# Nanobody mutations against a YgiT-type zinc finger protein

A glutamate on a strand of the target, a YgiT-type zinc finger domain-containing protein, lay where the starting nanobody's CDR1 and CDR3 loops met, with both charged and nonpolar side chains gathered around it. All structures and binding outcomes described here were predicted by computer, and none came from an experiment.

Target sequence: MMPFTQCPVCSGELAEKQVEKLLRGGCHTAMICVPAEVCLHCGERLYSQDIVRRFEQIRTKLQRQEVSEFQPLGQSFRVAESGLTYDHA

Starting nanobody (VHH): QVQLVESGGGLVQAGGSLRLSCGASGTISGLHRMGWYRQASGKQRELVASITNRGTINYADSVKGRFTISRDNAKNTVYLQMNSLKPEDTAVYYCKARQIRGRLLDDYWGQGTQVTVSS

Folding the sequences together gives this model.
């Protein structure tokens, strides 16, 4: 076992913070705020095993379109490409 | 595996003091953060204080100036000195230890010790 008391990537100081995490599944995206250890030097985020399991549960719900419990935040858009073909002579 | 044993809880009058101790044993190399959480009846568990092995400390606003956390890394023990106790501090107090394994955090909890503050 290779235990660490500081950031495993850069050896920087870790601080416990609430972070926003985006999770994608199927055609849905969800955002959740969770606690993490965040490296103050490189920004690496460490999560507990329970939080990782929660991420996987949410991804599974998103992939199955089981989102009735989630609060809508807004819309995502696909940018249309239809104008690009008129730039050729 | 990490095992945590709390001690020092009890019944105390408002304005009094208690000192909690938590000893860690087992596979205890690499304990990054240790601390205290509390849970009042019917409430969610909340952070009280935490301390890293390098000595960085965080307190809940409700206990700043009244509670002091300290840590003895040689004994793998964390202490919580609770002064000026109020009835609102009544709760089960849990020790927590956090170990870093690769890029994952392993959290371990004690069984808790009751603190009761009478008015």
């Amino acid at each position: 076992m290779m235990p660490f008391t500081q950031c495993p990537v850069c050896s920087g100081e870790l601080a416990e913070k609430q972070v926003e995490k985006l999770l994608r599944g199927g055609c849905h995206t969800a955002m959740i705020c969770v606690p993490a250890e965040v490296c103050l030097h490189c920004g690496e985020r460490l999560y507990s095993q329970d939080i990782v399991r929660r991420f996987e549960q949410i991804r599974t719900k998103l992939q199955r379109q089981e989102v009735s419990e989630f609060q809508p935040l807004g819309q995502s858009f696909r940018v249309a490409e239809s104008g690009l073909t008129y730039d050729h002579a | 595996q990490v095992q945590l044993v709390e001690s020092g809880g009890g019944l105390v009058q408002a304005g009094g003091s208690l000192r909690l101790s938590c000893g860690a044993s087992g596979t205890i190399s690499g304990l990054h953060r240790m601390g205290w959480y509390r849970q009042a009846s019917g409430k969610q568990r909340e952070l009280v204080a935490s301390i890293t092995n390098r000595g960085t400390i965080n307190y809940a606003d409700s206990v700043k100036g009244r509670f002091t956390i300290s840590r003895d890394n040689a004994k793998n023990t964390v202490y919580l000195q609770m002064n000026s106790l109020k009835p609102e501090d009544t709760a089960v107090y849990y020790c927590k230890a956090r170990q870093i394994r690769g890029r994952l955090l392993d959290d371990y909890w004690g069984q808790g010790t009751q603190v009761t503050v009478s008015s």

Residues are numbered sequentially along each chain, not by an antibody scheme. That glutamate, Glu37, formed salt bridges with the binder's Arg33 and Arg98. Nearby, the binder's Ile100 and Leu105 rested against target Leu46, and its Arg103 paired with target Glu44. Each variant was built on the best design so far, the incumbent, and compared with it.

## R54Q/L105F

Arg54 in CDR2 had hydrogen-bonded to target Gln6, while Leu105 in CDR3 lay against target Glu37, Leu46, Tyr47 and Ser48. With glutamine and phenylalanine in their places, the variant was expected to be a weaker binder and was dropped.

Phe105 kept the leucine's contacts and reached target Ala36, but Gln54 only grazed Gln6, and the binder's His32 lost target Leu14 and Glu37. Either the shorter reach of glutamine or a shift caused by the larger ring could have been responsible.

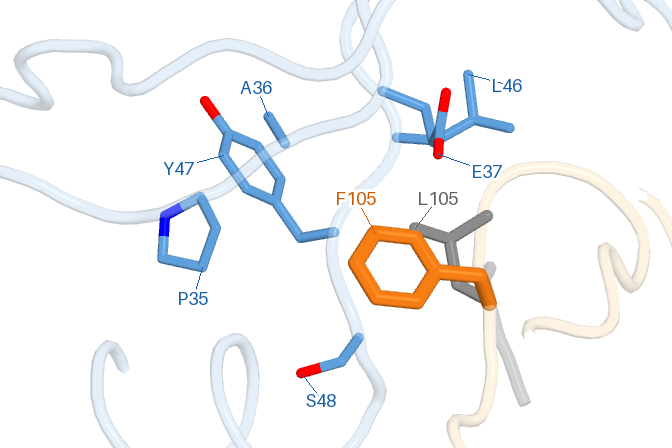
L105F beside target Glu37, Leu46 and Tyr47, with the old side chain gray, the new one orange and target residues blue. In every panel, a dashed line is a polar contact in that particular model; the description keeps to bonds found in a majority of the models.

## R54Y/L104V

Tyrosine replaced Arg54, the partner of target Gln6, and valine replaced CDR3's Leu104, which had brushed target Tyr47, Gln49 and Val52. The pair was expected to hurt, so the starting design stayed.

Tyr54 leaned on Gln6 without a hydrogen bond, and Val104 settled against Gln49. Both substitutions for Arg54 had now removed that bond, suggesting that it was useful, though neither came alone.

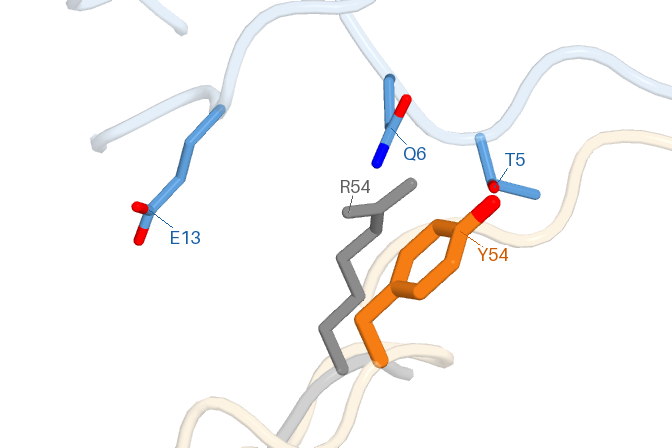
R54Y with target Thr5, Gln6 and Glu13.

## H32Y/N53I

His32 in CDR1 had hydrogen-bonded to the target's Thr5 backbone and Glu37 and touched its Leu14, while Asn53 in CDR2 lay against Thr5. Changing them to tyrosine and isoleucine was expected to help, and this variant became the incumbent.

Tyr32 covered Thr5 and Leu14 and hydrogen-bonded to the Leu14 backbone. Ile53 stayed on Thr5, and the binder's Arg33 gained a salt bridge to target Glu16. Tyrosine's longer reach may have favored this arrangement, while isoleucine may have suited the threonine's methyl group.

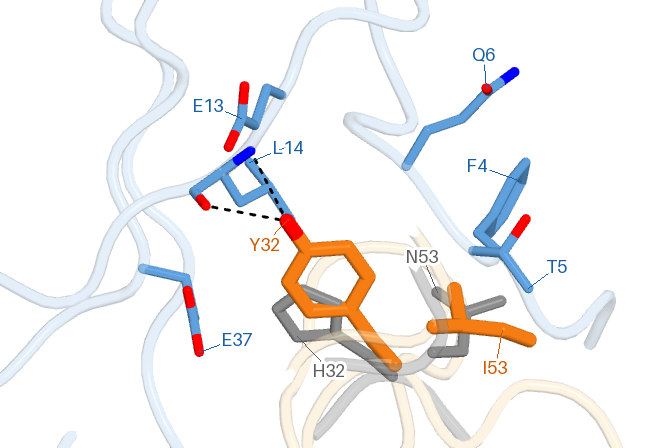
H32Y/N53I with target Thr5, Leu14 and Glu37.

## I100R/G102T

In CDR3, Ile100 had nestled against target Phe4 and Leu46, and Gly102 had skimmed target Phe4 and Pro8. The variant with arginine and threonine was expected to be a much weaker binder and was discarded.

It could not be placed reliably on the target, so its contacts were unknown. Burying a charge among nonpolar side chains is usually costly, and threonine may also have constrained the loop.

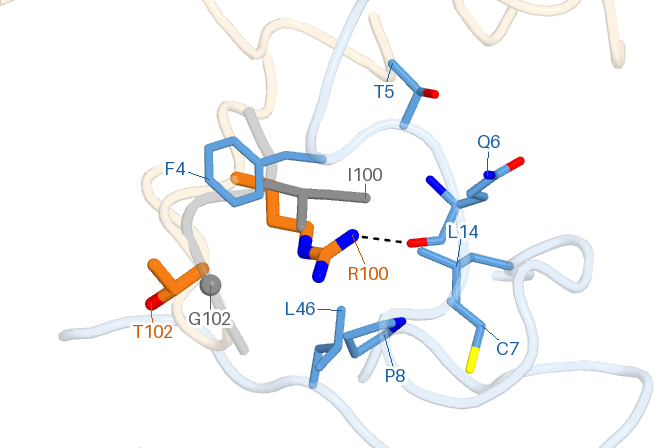
I100R/G102T with target Phe4, Pro8 and Leu46.

## I57T/D106V

Ile57 in CDR2, which had no lasting target contact, became threonine, and Asp106 in CDR3, at the fringe of target Gln49, became valine. The result was expected to be a stronger binder, and both mutations were carried forward.

Neither new residue held a steady contact, although the binder's Tyr32 now also touched target Gln6. Removing a negative charge near an acidic target might have helped, but the contacts offered no clear explanation.

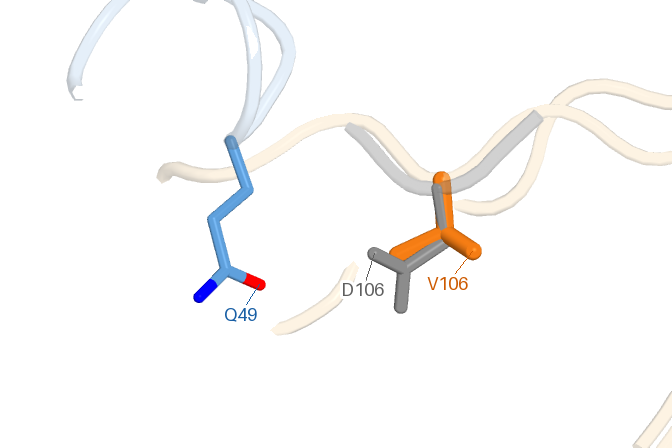
D106V with target Gln49.

## Y32H/T57I

Two binder positions reverted to their starting residues: Tyr32, which had contacted target Thr5, Gln6 and Leu14, and Thr57, which had no steady partner. The reversal was expected to hurt and was not kept.

His32 resumed its hydrogen bonds to the Thr5 backbone and target Glu37. The binder's Arg54 gained packing against Gln6, but its Arg33 lost the Leu14 backbone bond and the salt bridge to target Glu16. Position 32 may therefore have acted partly through its neighbor, though a role for position 57 remained possible.

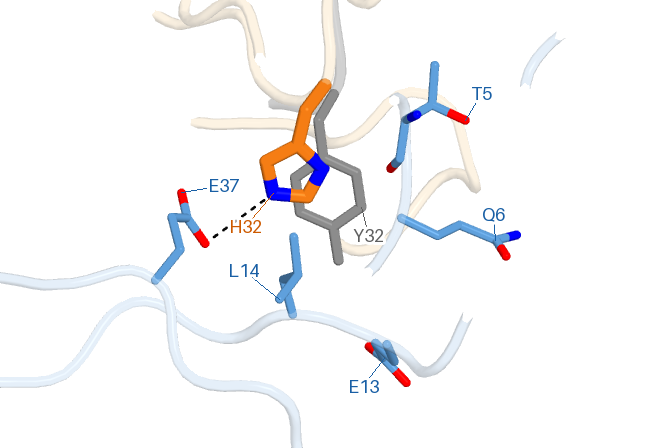
Y32H with target Thr5, Leu14 and Glu37.

## G30A/G102N

Gly30 in CDR1 had lightly touched target Pro3, Phe4 and Thr5, and the incumbent's Gly102 shared a backbone hydrogen bond with target Met2. Substituting alanine and asparagine was expected to leave binding about the same, so the incumbent stood.

Ala30 grazed Pro3 and Thr5, Asn102 traded the Met2 bond for contact with target Met1, and the binder's Tyr32 lost target Gln6. Small gains and losses may have cancelled.

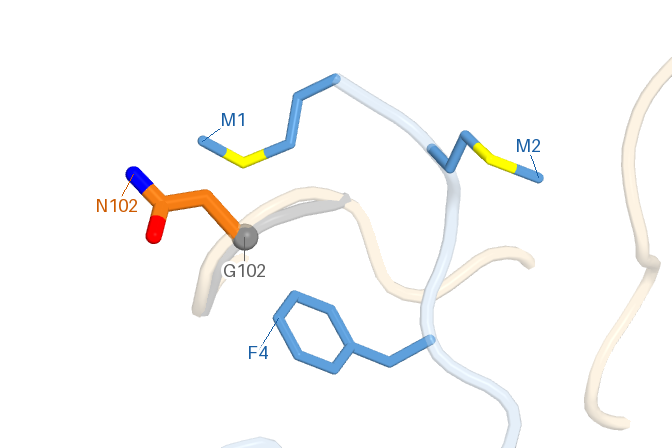
G102N with target Met1, Met2 and Phe4.

## G30I/G102I

The same glycines, one near target Pro3 to Thr5 and the other bonded to the target's Met2 backbone, both became isoleucine. This was expected to hurt greatly, and the glycines were retained.

Ile30 pressed against Pro3 and Thr5, and Ile102 against target Met1 and Phe4, but the backbone bond disappeared. Beta-branched residues allow fewer backbone shapes than glycine, so loop strain may have outweighed the added packing.

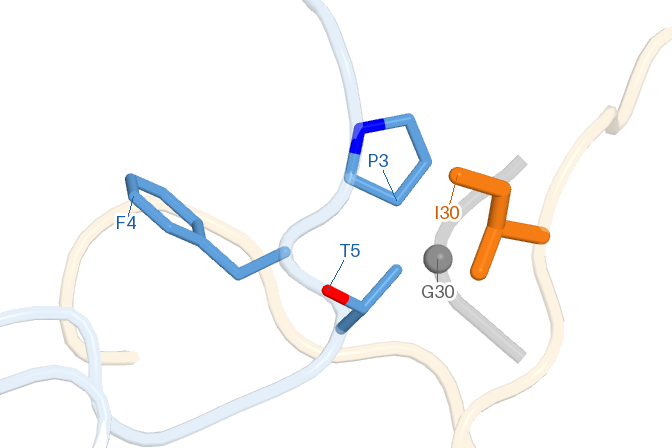
G30I with target Pro3, Phe4 and Thr5.

## R33G/L105G

Glycine replaced both Arg33, which had bridged target Glu16 and Glu37, and Leu105, which had lain across target Glu37 and Leu46 to Ser48 with a backbone bond to Tyr47. A far weaker binder was expected, and the variant was set aside.

No dependable model of the complex emerged. Stripping away salt bridges and nonpolar packing together probably removed too much support, though their separate costs were unknown.

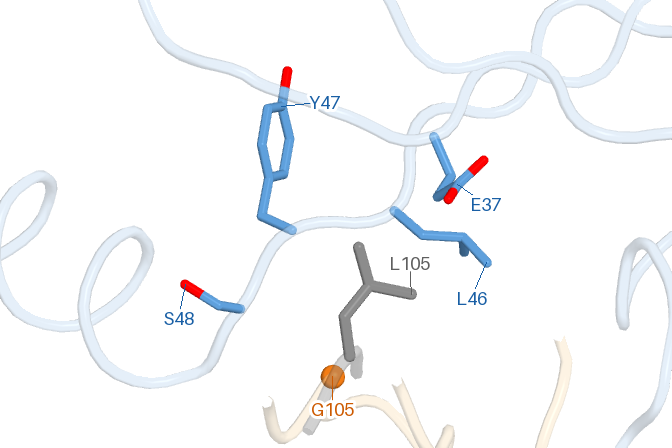
L105G, laid onto the earlier design's pose, with target Glu37, Leu46, Tyr47 and Ser48.

## S29Y/R33Y

Within CDR1, Ser29 had rested on target Pro3, and Arg33 had engaged the target's Glu16, Glu37 and Leu14 backbone. Tyrosine at both positions was expected to hurt severely, leaving the incumbent in place.

The variant's position on the target was uncertain. Tyrosine, like glycine, cannot form salt bridges, so both results at position 33 fitted a need for positive charge. Crowding at position 29 was also possible.

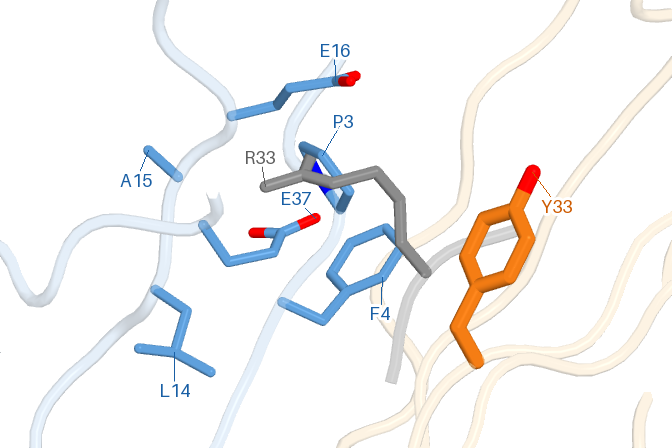
R33Y with target Leu14, Glu16 and Glu37.

## G30A/G102F

Alanine again replaced Gly30 beside target Pro3 to Thr5, while phenylalanine replaced Gly102, the backbone partner of target Met2. This variant was expected to be a weaker binder and was not adopted.

Ala30 made only glancing contact. Phe102 met target Phe4 but lacked the Met2 bond, and the binder's Tyr32 lost target Gln6. Only position 102 distinguished this variant from G30A/G102N, so phenylalanine was less well tolerated there than asparagine, perhaps because of its bulk.

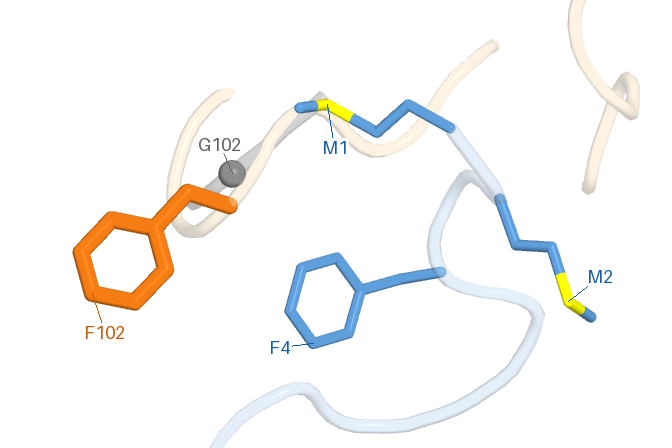
G102F with target Met1, Met2 and Phe4.

## I100Y/R101L

Ile100 had fitted against target Phe4 and Leu46, with a backbone hydrogen bond to Phe4, while its neighbor Arg101 had only brushed target Met1 and Met2. Mutating them to tyrosine and leucine was expected to hurt badly, and neither change was kept.

The prediction gave no trustworthy placement. A broad ring with a polar tip may not have fitted the isoleucine's space, and losing a positive charge could have added to the cost.

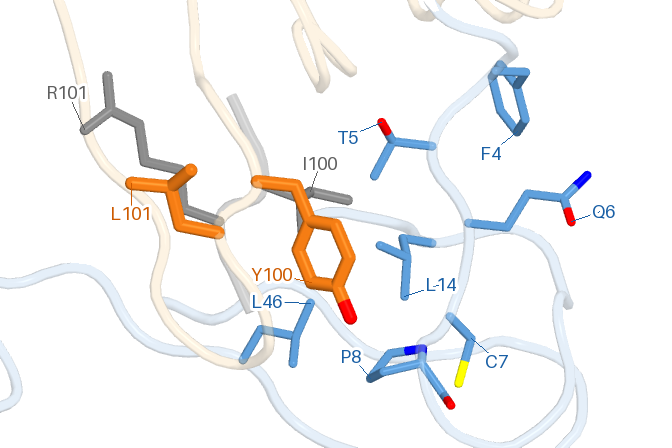
I100Y/R101L with target Phe4, Pro8, Leu14 and Leu46.

## I100L/L104W

Leucine took the place of Ile100 against target Phe4 and Leu46, and tryptophan replaced Leu104, which had touched Gln49 on a target helix. The variant was expected to be a much weaker binder and was rejected.

Its contacts could not be assigned with confidence. Leucine matches isoleucine in size but branches differently, so shape may have mattered at position 100. The large tryptophan could equally have caused the loss.

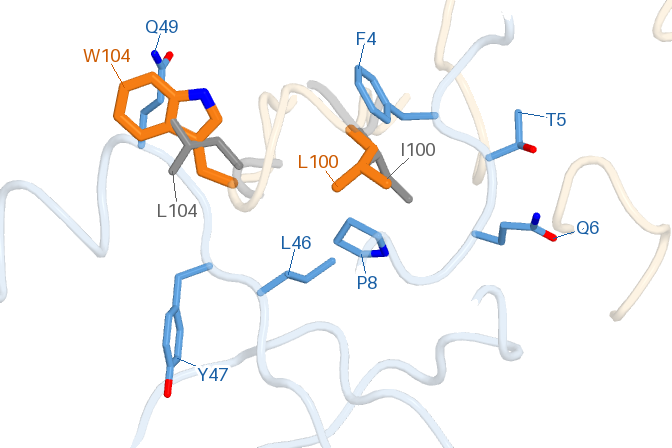
I100L/L104W with target Phe4, Leu46, Tyr47 and Gln49.

## Y32R/L104E

Tyr32, which had spanned target Thr5, Gln6 and Leu14, became arginine, and Leu104, beside target Gln49, became glutamate. Together they were expected to hurt sharply, and the incumbent remained.

No reliable binding geometry was found. Arginine may have been a poor substitute for the ring's packing, even near acidic residues, and glutamate may have been repelled by the target's negative charge.

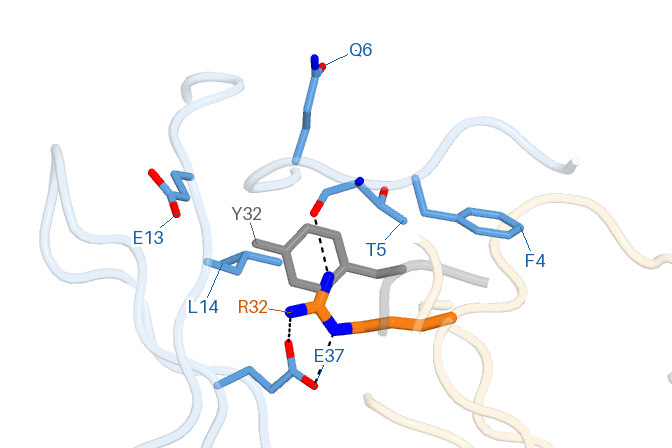
Y32R with target Thr5, Gln6, Leu14 and Glu37.

## R54H/I100W

Histidine replaced Arg54, which had hydrogen-bonded to the target's Gln6 and Ser11 backbone, and tryptophan replaced Ile100 on target Phe4 and Leu46. Expected to be a far weaker binder, this variant went no further.

As with every other substitution of Ile100, the complex could not be modelled confidently. That pattern suggested a site closely matched to isoleucine, although a second mutation was present each time. Here histidine may also have been too short for the arginine's bonds.

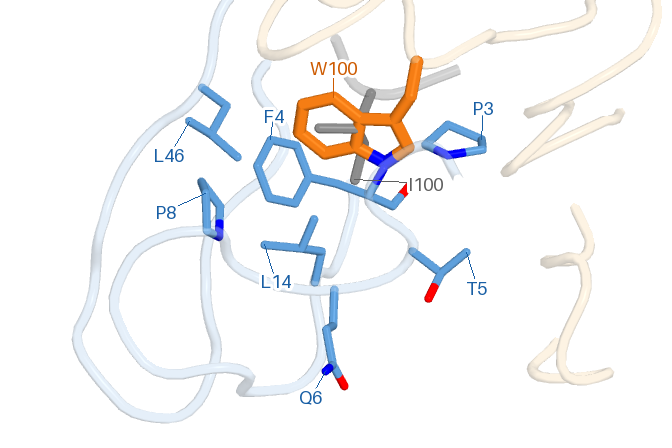
I100W with target Phe4, Pro8, Leu14 and Leu46.

## Y32H/I53S

The binder's Tyr32, bonded to the target's Leu14 backbone, and Ile53 had both lain against target Thr5. Exchanging them for histidine and serine was expected to hurt, so tyrosine and isoleucine stayed.

Ser53 hydrogen-bonded to Thr5, His32 recovered its original bonds, and the binder's Ile100 gained contact with Thr5. However, its Arg33 lost target Glu16 and its Thr56 lost a hydrogen bond to target Glu13. Both returns to histidine thus sacrificed the Glu16 salt bridge, strengthening the inference that Tyr32 supported it.

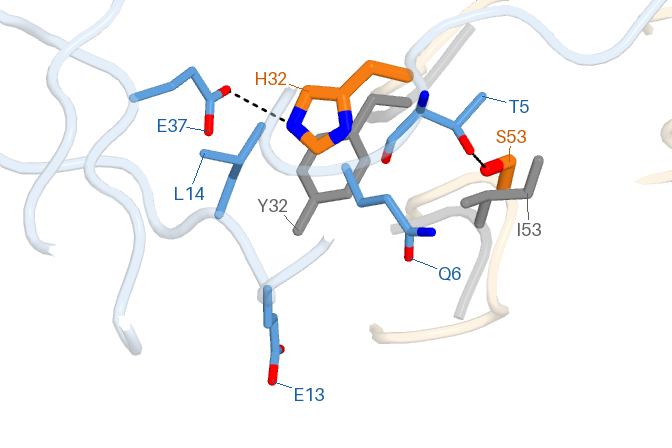
Y32H/I53S with target Thr5, Glu13, Leu14 and Glu37.

## S50R/G102L

Ser50 in CDR2, which had scarcely reached target Glu16, became arginine, and Gly102, bonded to the target's Met2 backbone, became leucine. The combination was expected to hurt greatly and was dropped.

Arg50 formed a salt bridge with Glu16, but the binder's Arg33 lost its packing there and its bond to the target's Leu14 backbone. Leu102 had no steady contact. The new arginine may have competed with Arg33, while leucine fitted the poor showing of bulky nonpolar residues at position 102.

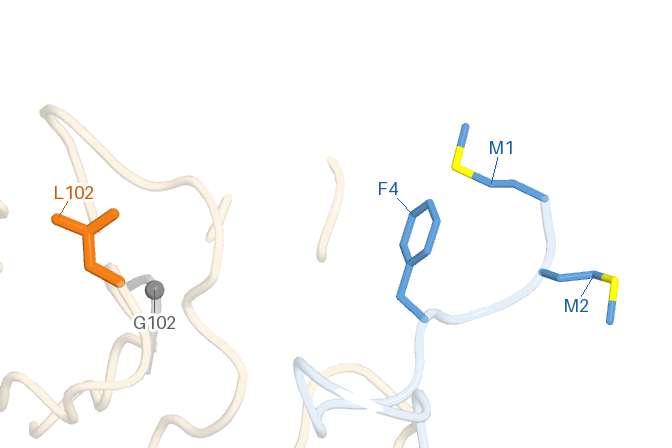
G102L with target Met1, Met2 and Phe4.

## G30A/L31F

In CDR1, Gly30 had skimmed target Pro3, Phe4 and Thr5, and Leu31 had made no lasting target contact. With alanine and phenylalanine, the variant was expected to be a stronger binder and became the incumbent.

Ala30 only grazed Pro3 and Thr5, and Phe31 had no steady partner, so direct contacts did not explain the gain. The pair may have steadied CDR1 from within.

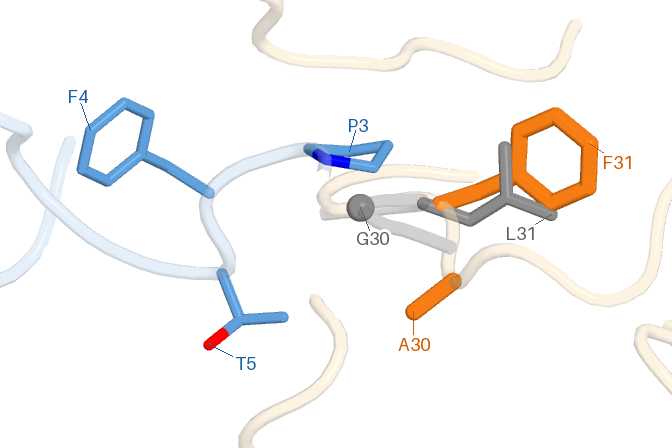
G30A/L31F with target Pro3, Phe4 and Thr5.

## The final design and what the target favored

The best design carried G30A/L31F/H32Y/N53I/I57T/D106V and was expected to be a much stronger binder than the starting nanobody, with a confidently predicted interface.

Final sequence: QVQLVESGGGLVQAGGSLRLSCGASGTISAFYRMGWYRQASGKQRELVASITIRGTTNYADSVKGRFTISRDNAKNTVYLQMNSLKPEDTAVYYCKARQIRGRLLVDYWGQGTQVTVSS

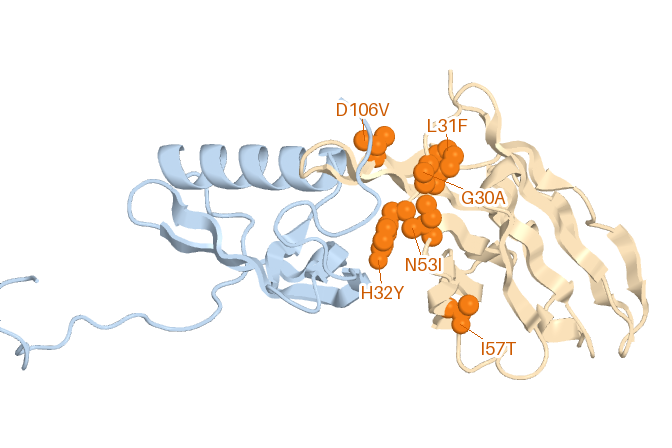
The whole final complex, with the target pale blue, the binder pale orange and side chains that differ from the start as orange spheres.

The predictions favored positive side chains facing the target's glutamates: Arg33 and Arg98 at Glu16 and Glu37, and Arg103 at Glu44, although positions 98 and 103 were never varied. They also favored aliphatic packing, with Ile100 against target Phe4, Pro8, Leu14 and Leu46, and Leu105 along target Leu46 to Ser48, each secured by backbone hydrogen bonding. Around target Thr5, Gln6 and Leu14, the preferred combination was an aromatic hydrogen-bonding Tyr32, a nonpolar Ile53 and a long hydrogen-bond donor in Arg54.

The predictions disfavored variants that replaced Arg33 or Ile100, put a bulky nonpolar residue at binder position 102, or placed tryptophan or glutamate at 104. Alanine was accommodated at position 30, whereas the variant with isoleucine fared poorly. Because mutations came in pairs, the patterns that recurred were the firmest guides. Overall, the predictions favored keeping the existing salt bridges and close packing over adding contacts with larger side chains.